The target is the Mrr-like N-terminal domain-containing restriction system protein from Paenibacillus, and the binder is a 71-residue minibinder.

Target sequence: MLTKHDLSNFIIECIKQNDGKATVLEVSKYIWSNYEKELRSSGDLFYTWQYVYRWQATELRNKGILKKHDKSRYWELSETYFPNDNLIC

Starting binder sequence: SIEEEYDILLPEFWFYFDKYMDGEITAEEAEILRQIIERLIEVAEKIGTAEAQAIKKFIKPFKKELEEDEN

Predicted starting complex, target first:
């Protein structure tokens, strides 16, 4: 069963695989293409996931994990963010 | 009917919700969103579908966020 925090991780996964930036449409396609079966088994999230991941993206921007939204159509990882599984040594 | 009202309100909610999350919503549009939310919660509560109940449960905490942003 997926949660909103799983969707936050999927956003980050998608952006990393997309050369550091992804459109909202690309994120939607990524999540559905890779996690449709899991979403179908996630109760309320099956119906709400597109609202939820957009809200999670806003939270990630507020935390400094994603760059602040500008006129660009792309979501991007903040240059100073280092997720636990990608620490620079 | 209540179902017809839900089918009208949900796309309207999505339109303004998307603007809100992108930081592009105007004060006038935010007021429209608040009105849509109030009615959509009432309508969804009366509908017994799994979708409507999930939408209601999602919207309630979002409504609180909007109220806090007003202050």
């Amino acid at each position: 069963m997926l949660t909103k925090h799983d969707l936050s991780n999927f956003i980050i996964e998608c952006i990393k695989q997309n050369d550091g930036k992804a459109t909202v449409l690309e994120v939607s396609k990524y999540i559905w293409s890779n996690y449709e079966k899991e979403l179908r088994s996630s109760g309320d999230l099956f119906y709400t996931w597109q609202y939820v991941y957009r809200w999670q993206a806003t939270e990630l921007r507020n935390k400094g994990i994603l760059k602040k939204h500008d006129k660009s159509r792309y979501w991007e990882l903040s240059e100073t963010y280092f997720p636990n599984d990608n620490l620079i040594c | 009917s209540i179902e017809e009202e839900y089918d009208i309100l949900l796309p309207e909610f999505w339109f303004y919700f998307d603007k809100y999350m992108d930081g592009e919503i105007t004060a006038e549009e935010a007021e429209i969103l608040r009105q849509i939310i109030e009615r959509l919660i009432e309508v969804a509560e009366k509908i017994g579908t799994a979708e409507a109940q999930a939408i209601k449960k999602f919207i309630k905490p979002f409504k609180k966020e909007l109220e806090e942003d007003e202050n």

Every structure and every change in binding described here is computed, not measured: a structure prediction model judges each variant by how convincing its interface looks.

## Trp14→His

Trp14 sits on the binder's first helix, where its broad aromatic side chain lies against three target residues: Gln50, Tyr51 and Arg54. The replacement is histidine, which is still aromatic but smaller and more polar.

The mutant is predicted to boost binding, and it becomes the new parent. His14 keeps only the contact with the target's Tyr51, while the binder's Asp18, one turn along the helix, now also rests against the target's Arg54. A likely reason is that a smaller ring keeps the aromatic contact that matters here and leaves Arg54 more open to its acidic partner.

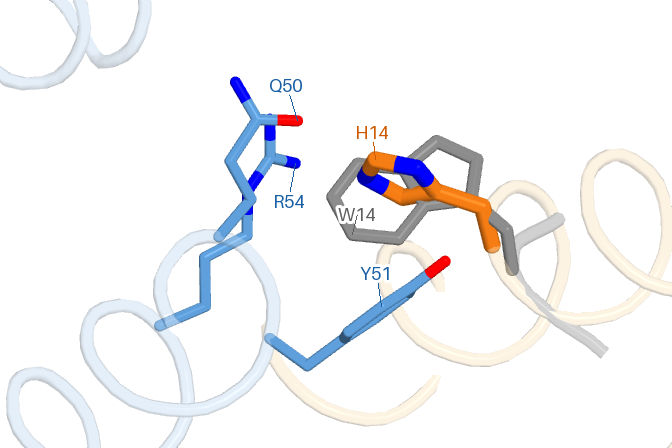
Close-up of Trp14→His, with the old side chain in gray, the new one in orange and the target's Gln50, Tyr51 and Arg54 in blue. The close-ups each come from a single predicted structure, whose polar contacts are dashed; only those that persist from model to model count as bonds in the text.

## Gly23→Glu

Gly23 lies in the loop just after the binder's first helix. With no side chain, it has no lasting contact with the target. Glutamate brings length and a negative charge.

This replacement, too, is predicted to boost binding, and the mutant is carried forward as the parent. Glu23 makes only slight contact with the target's His69. Elsewhere, the binder's His14 regains a contact with the target's Gln50, while Met21 loses its backbone hydrogen bond to the target's Thr58. Glutamate may suit the polar surroundings of His69, but so light a touch explains the gain only in part.

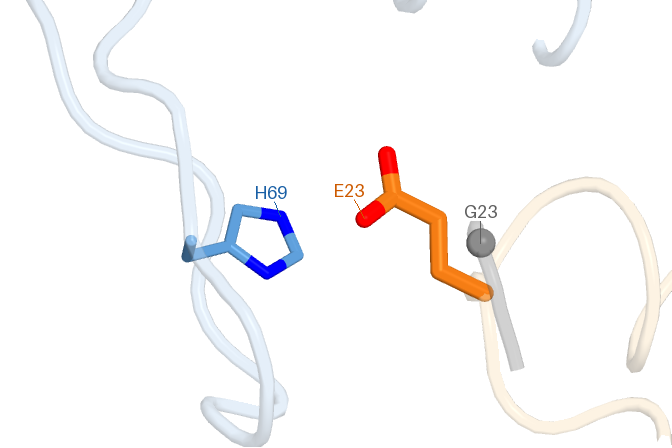
Close-up of Gly23→Glu, with the target's His69.

## Phe17→Gln, Asp18→Tyr and Ala54→Leu

Three replacements arrive together. On the first helix, Phe17 lies against the target's Tyr51 and Arg54, and its neighbor Asp18 forms a salt bridge with Arg54. On the third helix, the small Ala54 nestles against the target's Asp44 and Tyr47. The mutant swaps an aromatic for a polar amide, an acid for a bulky aromatic, and a small side chain for a larger greasy one.

It is predicted to diminish binding severely, and the parent stays. The model no longer settles on a reliable placement for the binder, so there are no new contacts to interpret. The loss of Asp18's negative charge opposite Arg54 probably contributes, but the three changes cannot be separated here.

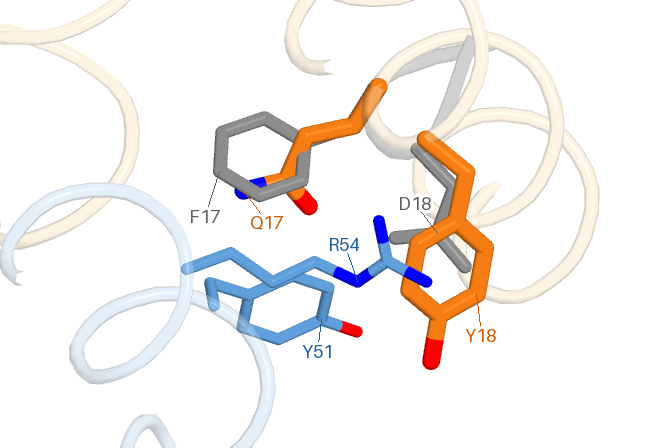
Close-up of Phe17→Gln and Asp18→Tyr laid onto the earlier design's pose, with the target's Tyr51 and Arg54.

## Ala54→Arg

Here position 54 changes alone. In the parent, Ala54 on the third helix sits close against the target's Asp44 and Tyr47. Arginine is far longer and carries a positive charge, which could in principle appeal to Asp44.

The mutant is predicted to diminish binding drastically, and the parent is kept. Once again the binder has no dependable position on the target. The probable cause is size: where alanine lies snugly against the target, a long side chain has little room, and any attraction to Asp44 does not make up for it.

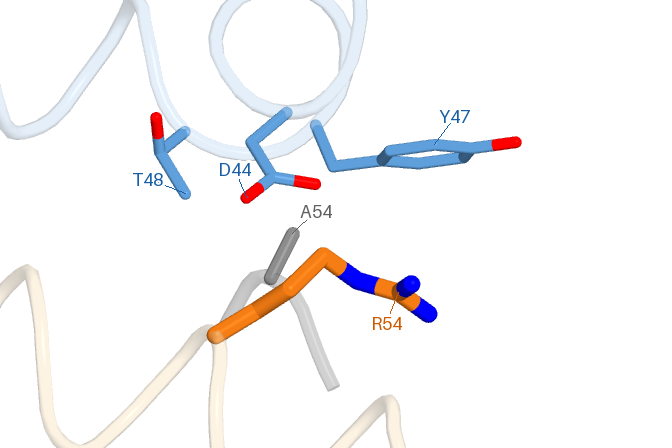
Close-up of Ala54→Arg, with the target's Asp44, Tyr47 and Thr48.

## Leu10→Asp, Glu23→Ile and Phe58→Tyr

Another trio, spread over the binder. Leu10, near the start of the first helix, grazes the target's Tyr51. Glu23, in the loop, lightly meets His69. Phe58, on the third helix, is far more engaged, reaching the target's Thr48, Tyr51, Val52 and Trp55. The replacements put a charge at 10, a greasy side chain at 23 and a hydroxyl on the ring at 58.

Together they are predicted to diminish binding by a wide margin, so the parent is unchanged. The predicted complex loses its definition. Adding polarity among the greasy and aromatic contacts around Phe58 is a plausible contributor, as is the new charge at position 10, but this mutant cannot say which change does the harm.

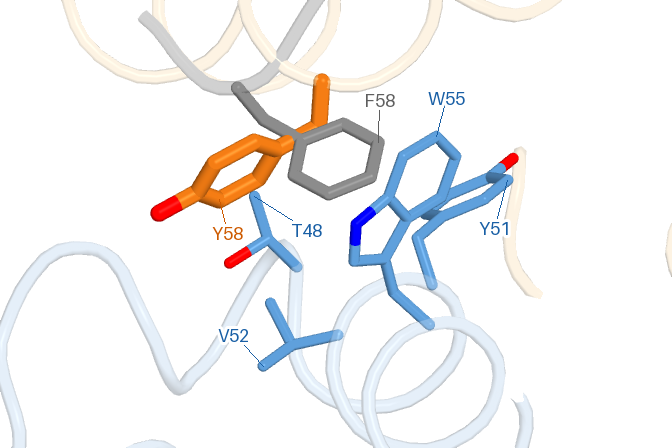
Close-up of Phe58→Tyr, with the target's Thr48, Tyr51, Val52 and Trp55.

## Lys56→Tyr

Lys56 is on the third helix, between interface positions, but its own side chain has no lasting contact with the target. Tyrosine replaces a flexible positive charge with an aromatic ring.

The mutant is predicted to leave binding essentially unchanged, and the parent stays in place. Tyr56 finds no steady partner on the target either. That fits the result: a side chain that stays off the interface before and after has little direct influence on it.

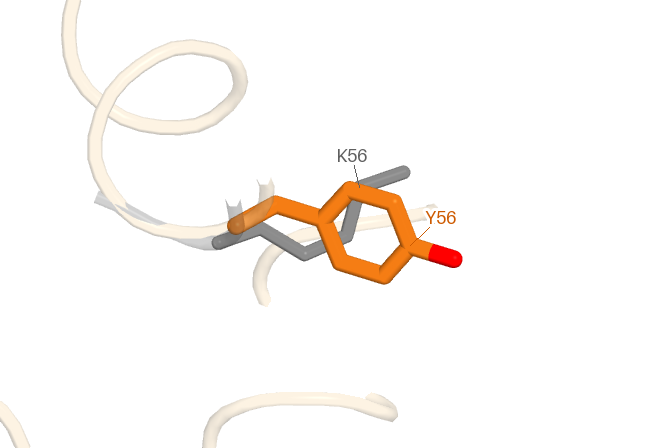
Close-up of Lys56→Tyr, where no target residue is close enough to be drawn.

## Pro61→Gln, Glu65→Lys and Glu67→Asp

These three replacements fall toward the end of the third helix. Pro61 just brushes the target's Trp55, Glu65 lies against that same tryptophan, and Glu67 has no lasting target contact. The mutant brings in a polar amide, a reversal of charge and a slightly shorter acid.

The combination is predicted to boost binding, and all three changes pass into the new parent. The contacts themselves hardly move: Gln61 still brushes Trp55, Lys65 still lies against it, and Asp67 remains apart, while the binder's His14 loses its contact with the target's Gln50. A positive charge beside an aromatic ring is often favorable, so Lys65 may help, but no mutant tests it alone and the credit stays shared.

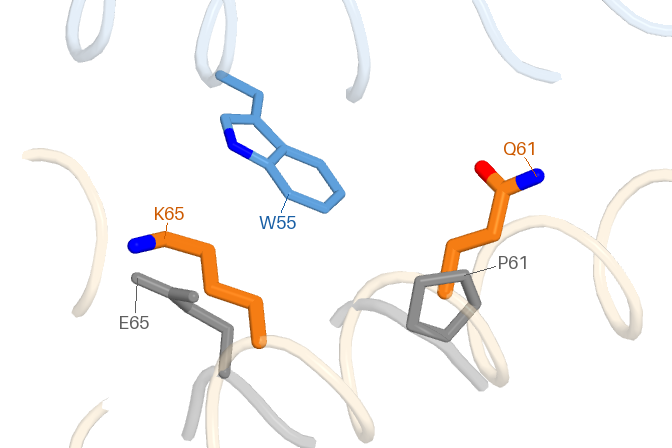
Close-up of Pro61→Gln and Glu65→Lys, with the target's Trp55.

## Ala50→Pro, Lys57→Arg and Glu68→Ala

All three positions are on the third helix. Ala50 sits against the target's Tyr47, Lys57 forms a salt bridge with the target's Asp44, and Glu68 has no steady contact. The mutant introduces proline, a different positively charged side chain and a small neutral one.

Binding is predicted to stay about level, and the parent remains. Pro50 still meets Tyr47, Arg57 still pairs with Asp44, and Ala68 is as detached as the glutamate before it. The preserved contacts offer a simple explanation: the interface keeps the same partners, including its charge pair.

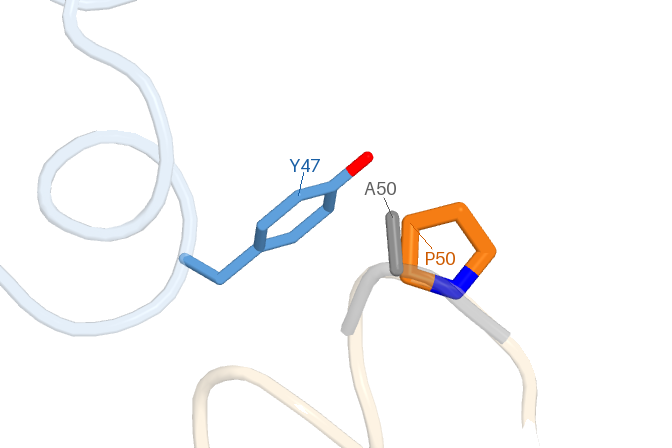
Close-up of Ala50→Pro, with the target's Tyr47.

## Ala54→Asn

Position 54 returns, again by itself. The parent's Ala54 touches the target's Asp44 and Tyr47. Asparagine is only moderately larger, and it is polar but uncharged.

This mutant is predicted to diminish binding, though less drastically than arginine at the same site, and it is not carried forward. Asn54 touches the same two target residues, so the contact list alone does not account for the loss. Its extra bulk and polarity probably suit this close-fitting spot less well than alanine's small, plain side chain.

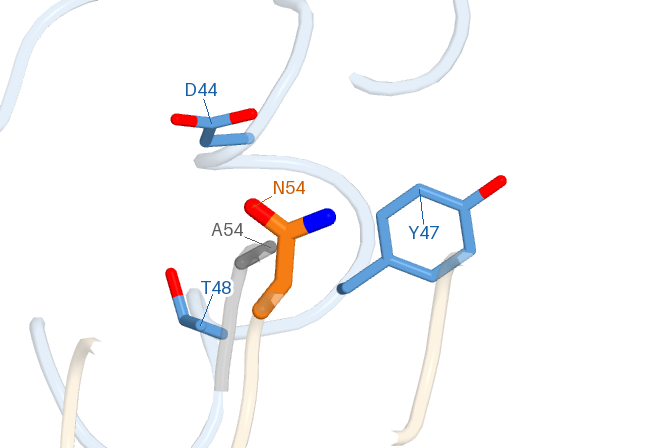
Close-up of Ala54→Asn, with the target's Asp44, Tyr47 and Thr48.

## Glu70→Thr

Glu70 is the second-to-last residue of the binder, at the far end of the third helix, with no lasting contact with the target. Threonine is shorter and removes the negative charge.

The change is predicted to make no real difference to binding, and the parent carries on. Thr70 does not engage the target either, which suggests that the position lies too far from the interface for its charge to matter much.

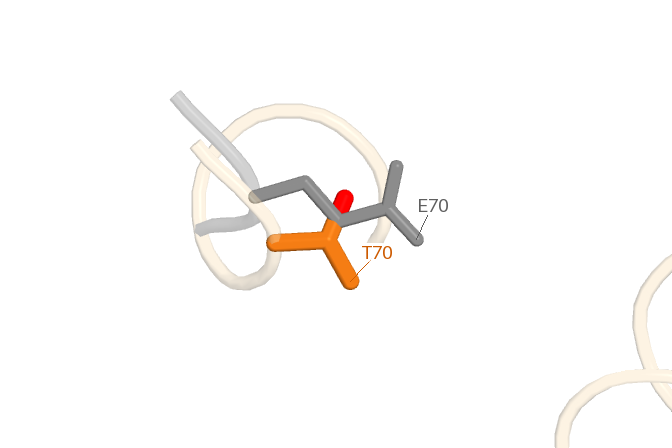
Close-up of Glu70→Thr, where no target residue is close enough to be drawn.

## Met21→Ala

Met21 sits near the end of the first helix, its long, flexible, greasy side chain resting against the target's Arg54 and Trp55. Alanine cuts that side chain down to a single methyl group.

The mutant is predicted to diminish binding, so the parent keeps methionine. Ala21 still meets Arg54 but no longer reaches Trp55. Its backbone gains hydrogen bonds to the target's Thr58 and Arg61, yet these do not rescue the prediction. The lost greasy contact with Trp55 is the likeliest reason.

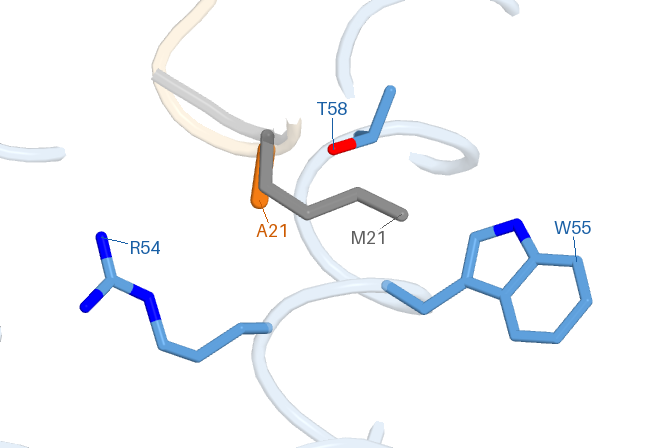
Close-up of Met21→Ala, with the target's Arg54, Trp55 and Thr58.

## Leu10→Met, Phe17→Tyr and Ala50→Ile

In the parent, Leu10 grazes the target's Tyr51, Phe17 lies firmly against that same tyrosine, and Ala50 on the third helix touches Tyr47. The replacements are a more flexible greasy side chain, an aromatic with an added hydroxyl, and a larger greasy side chain.

Overall, binding is predicted to hold steady, and the parent is retained. Met10 makes a fuller contact with Tyr51. Tyr17 stays against Tyr51, adds Arg54 and forms a side-chain hydrogen bond to the backbone of Tyr51. Ile50 keeps its place by Tyr47, but the binder's Ile55 loses its contact with Tyr51. The gains and the loss may offset one another, though the mutant cannot show each change's share.

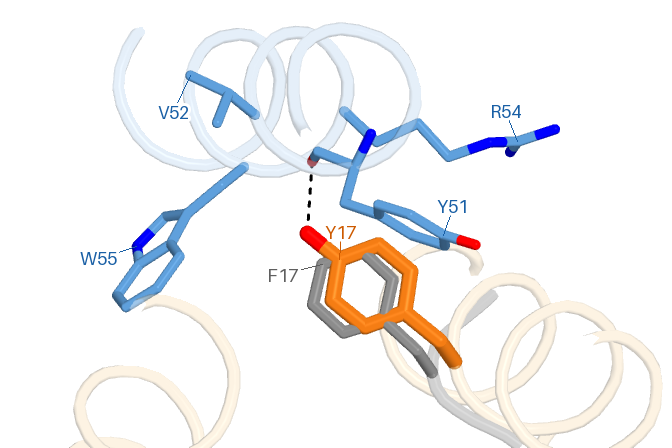
Close-up of Phe17→Tyr, with the target's Tyr51, Val52, Arg54 and Trp55.

## Glu51→Lys

Glu51, on the third helix, lies against the target's Tyr47. Lysine reverses its charge while keeping a long, flexible side chain.

The replacement is predicted to have next to no effect on binding, and the parent is not altered. Lys51 rests against Tyr47 just as the glutamate does. The contact seems to depend little on the sign of the charge, perhaps because the chain's length is enough to maintain it.

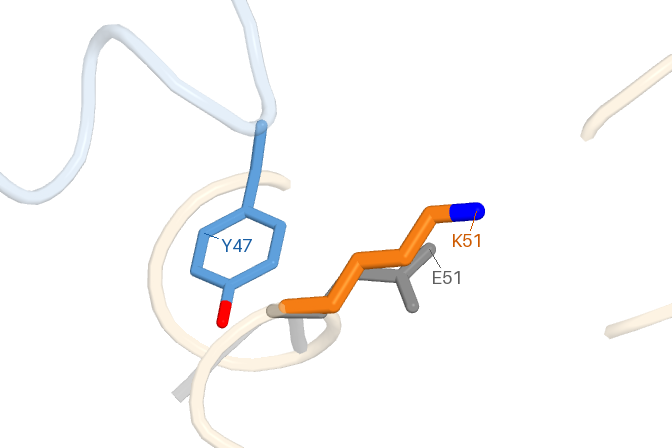
Close-up of Glu51→Lys, with the target's Tyr47.

## Lys57→Arg

This replacement appeared earlier in a trio and now stands alone. The parent's Lys57 forms a salt bridge with the target's Asp44, and arginine offers the same positive charge on a differently shaped end group.

Binding is predicted to come out much the same, and lysine stays in the parent. Arg57 also forms the salt bridge with Asp44. A positive charge appears to be the main need here, with either residue able to supply it.

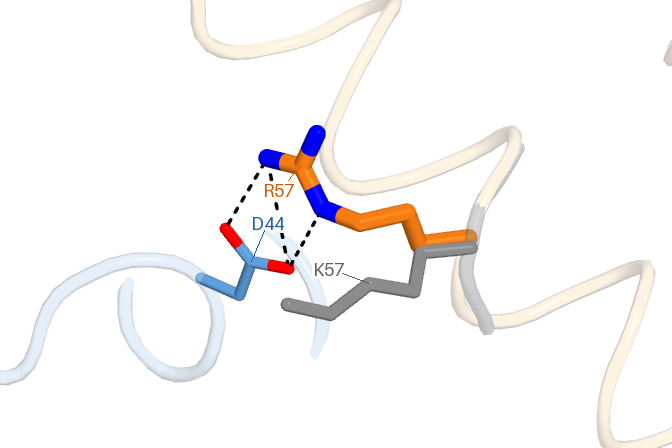
Close-up of Lys57→Arg, with the target's Asp44.

## Ile59→Val

Ile59 follows Phe58 on the third helix but has no steady contact with the target. Valine is a close relative, greasy and slightly smaller.

The mutant is predicted to bind about as well as the parent, which remains as it was. Val59 does not take up a target contact either. With such a mild change away from the interface, a flat result is unsurprising.

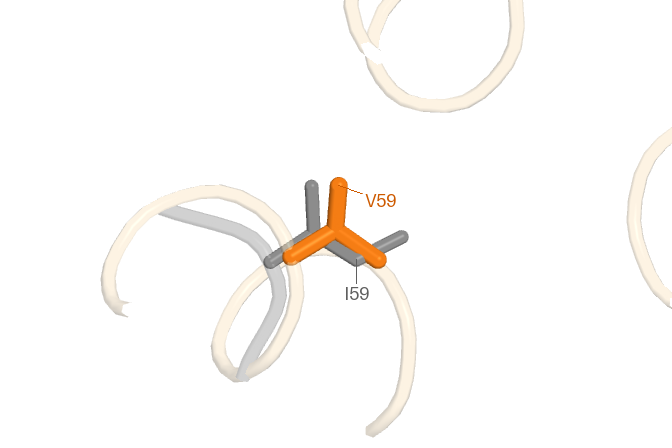
Close-up of Ile59→Val, where no target residue is close enough to be drawn.

## Phe58→Arg

Phe58 now changes alone. In the parent, its ring touches the target's Thr48, Tyr51, Val52 and Trp55, the widest set of contacts made by any binder side chain. Arginine is long enough to reach outward, but it is charged and has no aromatic ring.

The mutant is predicted to diminish binding profoundly, and the parent keeps phenylalanine. The model cannot place the binder with any assurance. A charge set among mostly greasy and aromatic neighbors is a poor substitute for a ring, which probably accounts for much of the loss.

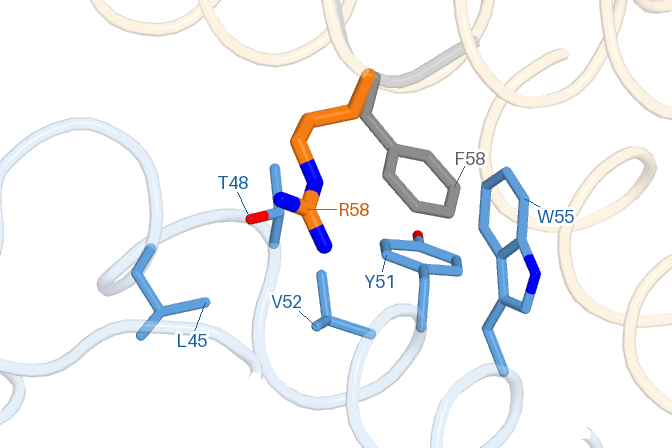
Close-up of Phe58→Arg laid onto the earlier design's pose, with the target's Leu45, Thr48, Tyr51, Val52 and Trp55.

## Ala50→Pro

Proline at position 50, seen before alongside two other changes, is now tested alone. Ala50 sits near the start of the third helix, against the target's Tyr47.

Binding is predicted to be neither helped nor hurt in any clear way, and the parent retains alanine. Pro50 keeps the contact with Tyr47. Both side chains are compact and nonpolar, which may be why the exchange matters so little.

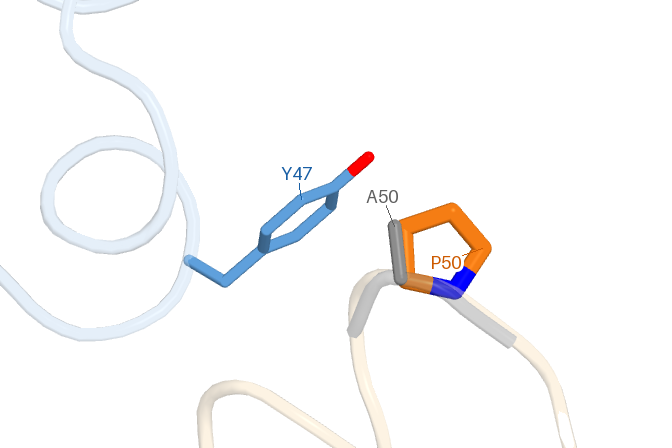
Close-up of Ala50→Pro, with the target's Tyr47.

## The final design

The best design is the parent that emerged from the Pro61, Glu65 and Glu67 mutant. It carries His14, Glu23, Gln61, Lys65 and Asp67, and it is predicted to bind far better than the starting design.

Final binder sequence: SIEEEYDILLPEFHFYFDKYMDEEITAEEAEILRQIIERLIEVAEKIGTAEAQAIKKFIKQFKKKLDEDEN

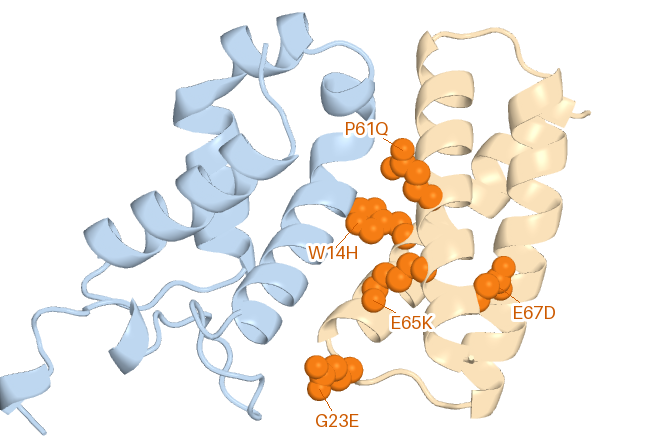
The whole final complex, with the target in pale blue, the binder in pale orange and the side chains that differ from the start shown as orange spheres.

## What this target wants from a binder

The predictions favor a greasy, aromatic core facing the target's Tyr51 and Trp55. Phe58 is its center: arginine there is ruinous alone, and tyrosine appears only in a failed trio, so its own effect is unknown. Met21 should stay long and greasy enough to reach Trp55. Phe13, Ile55 and Phe62 also supply greasy contacts, though none was replaced. Position 17 suits an aromatic, with tyrosine tolerated in a trio, and position 14 favors histidine over tryptophan.

Around that core, charge should match. Asp18 pairs with the target's Arg54, and a positive residue at 57, lysine or arginine, pairs with Asp44. Lys65 beside Trp55 is promising but unproven on its own.

Position 54 calls for something small: alanine is favored over asparagine and, much more strongly, over arginine. Positions 50 and 51, both beside Tyr47, are more forgiving. Positions 56, 59 and 70 sit off the interface, and the replacements tried there change little. The main things to avoid are bulk at 54, charge at 58 and a shortened side chain at 21.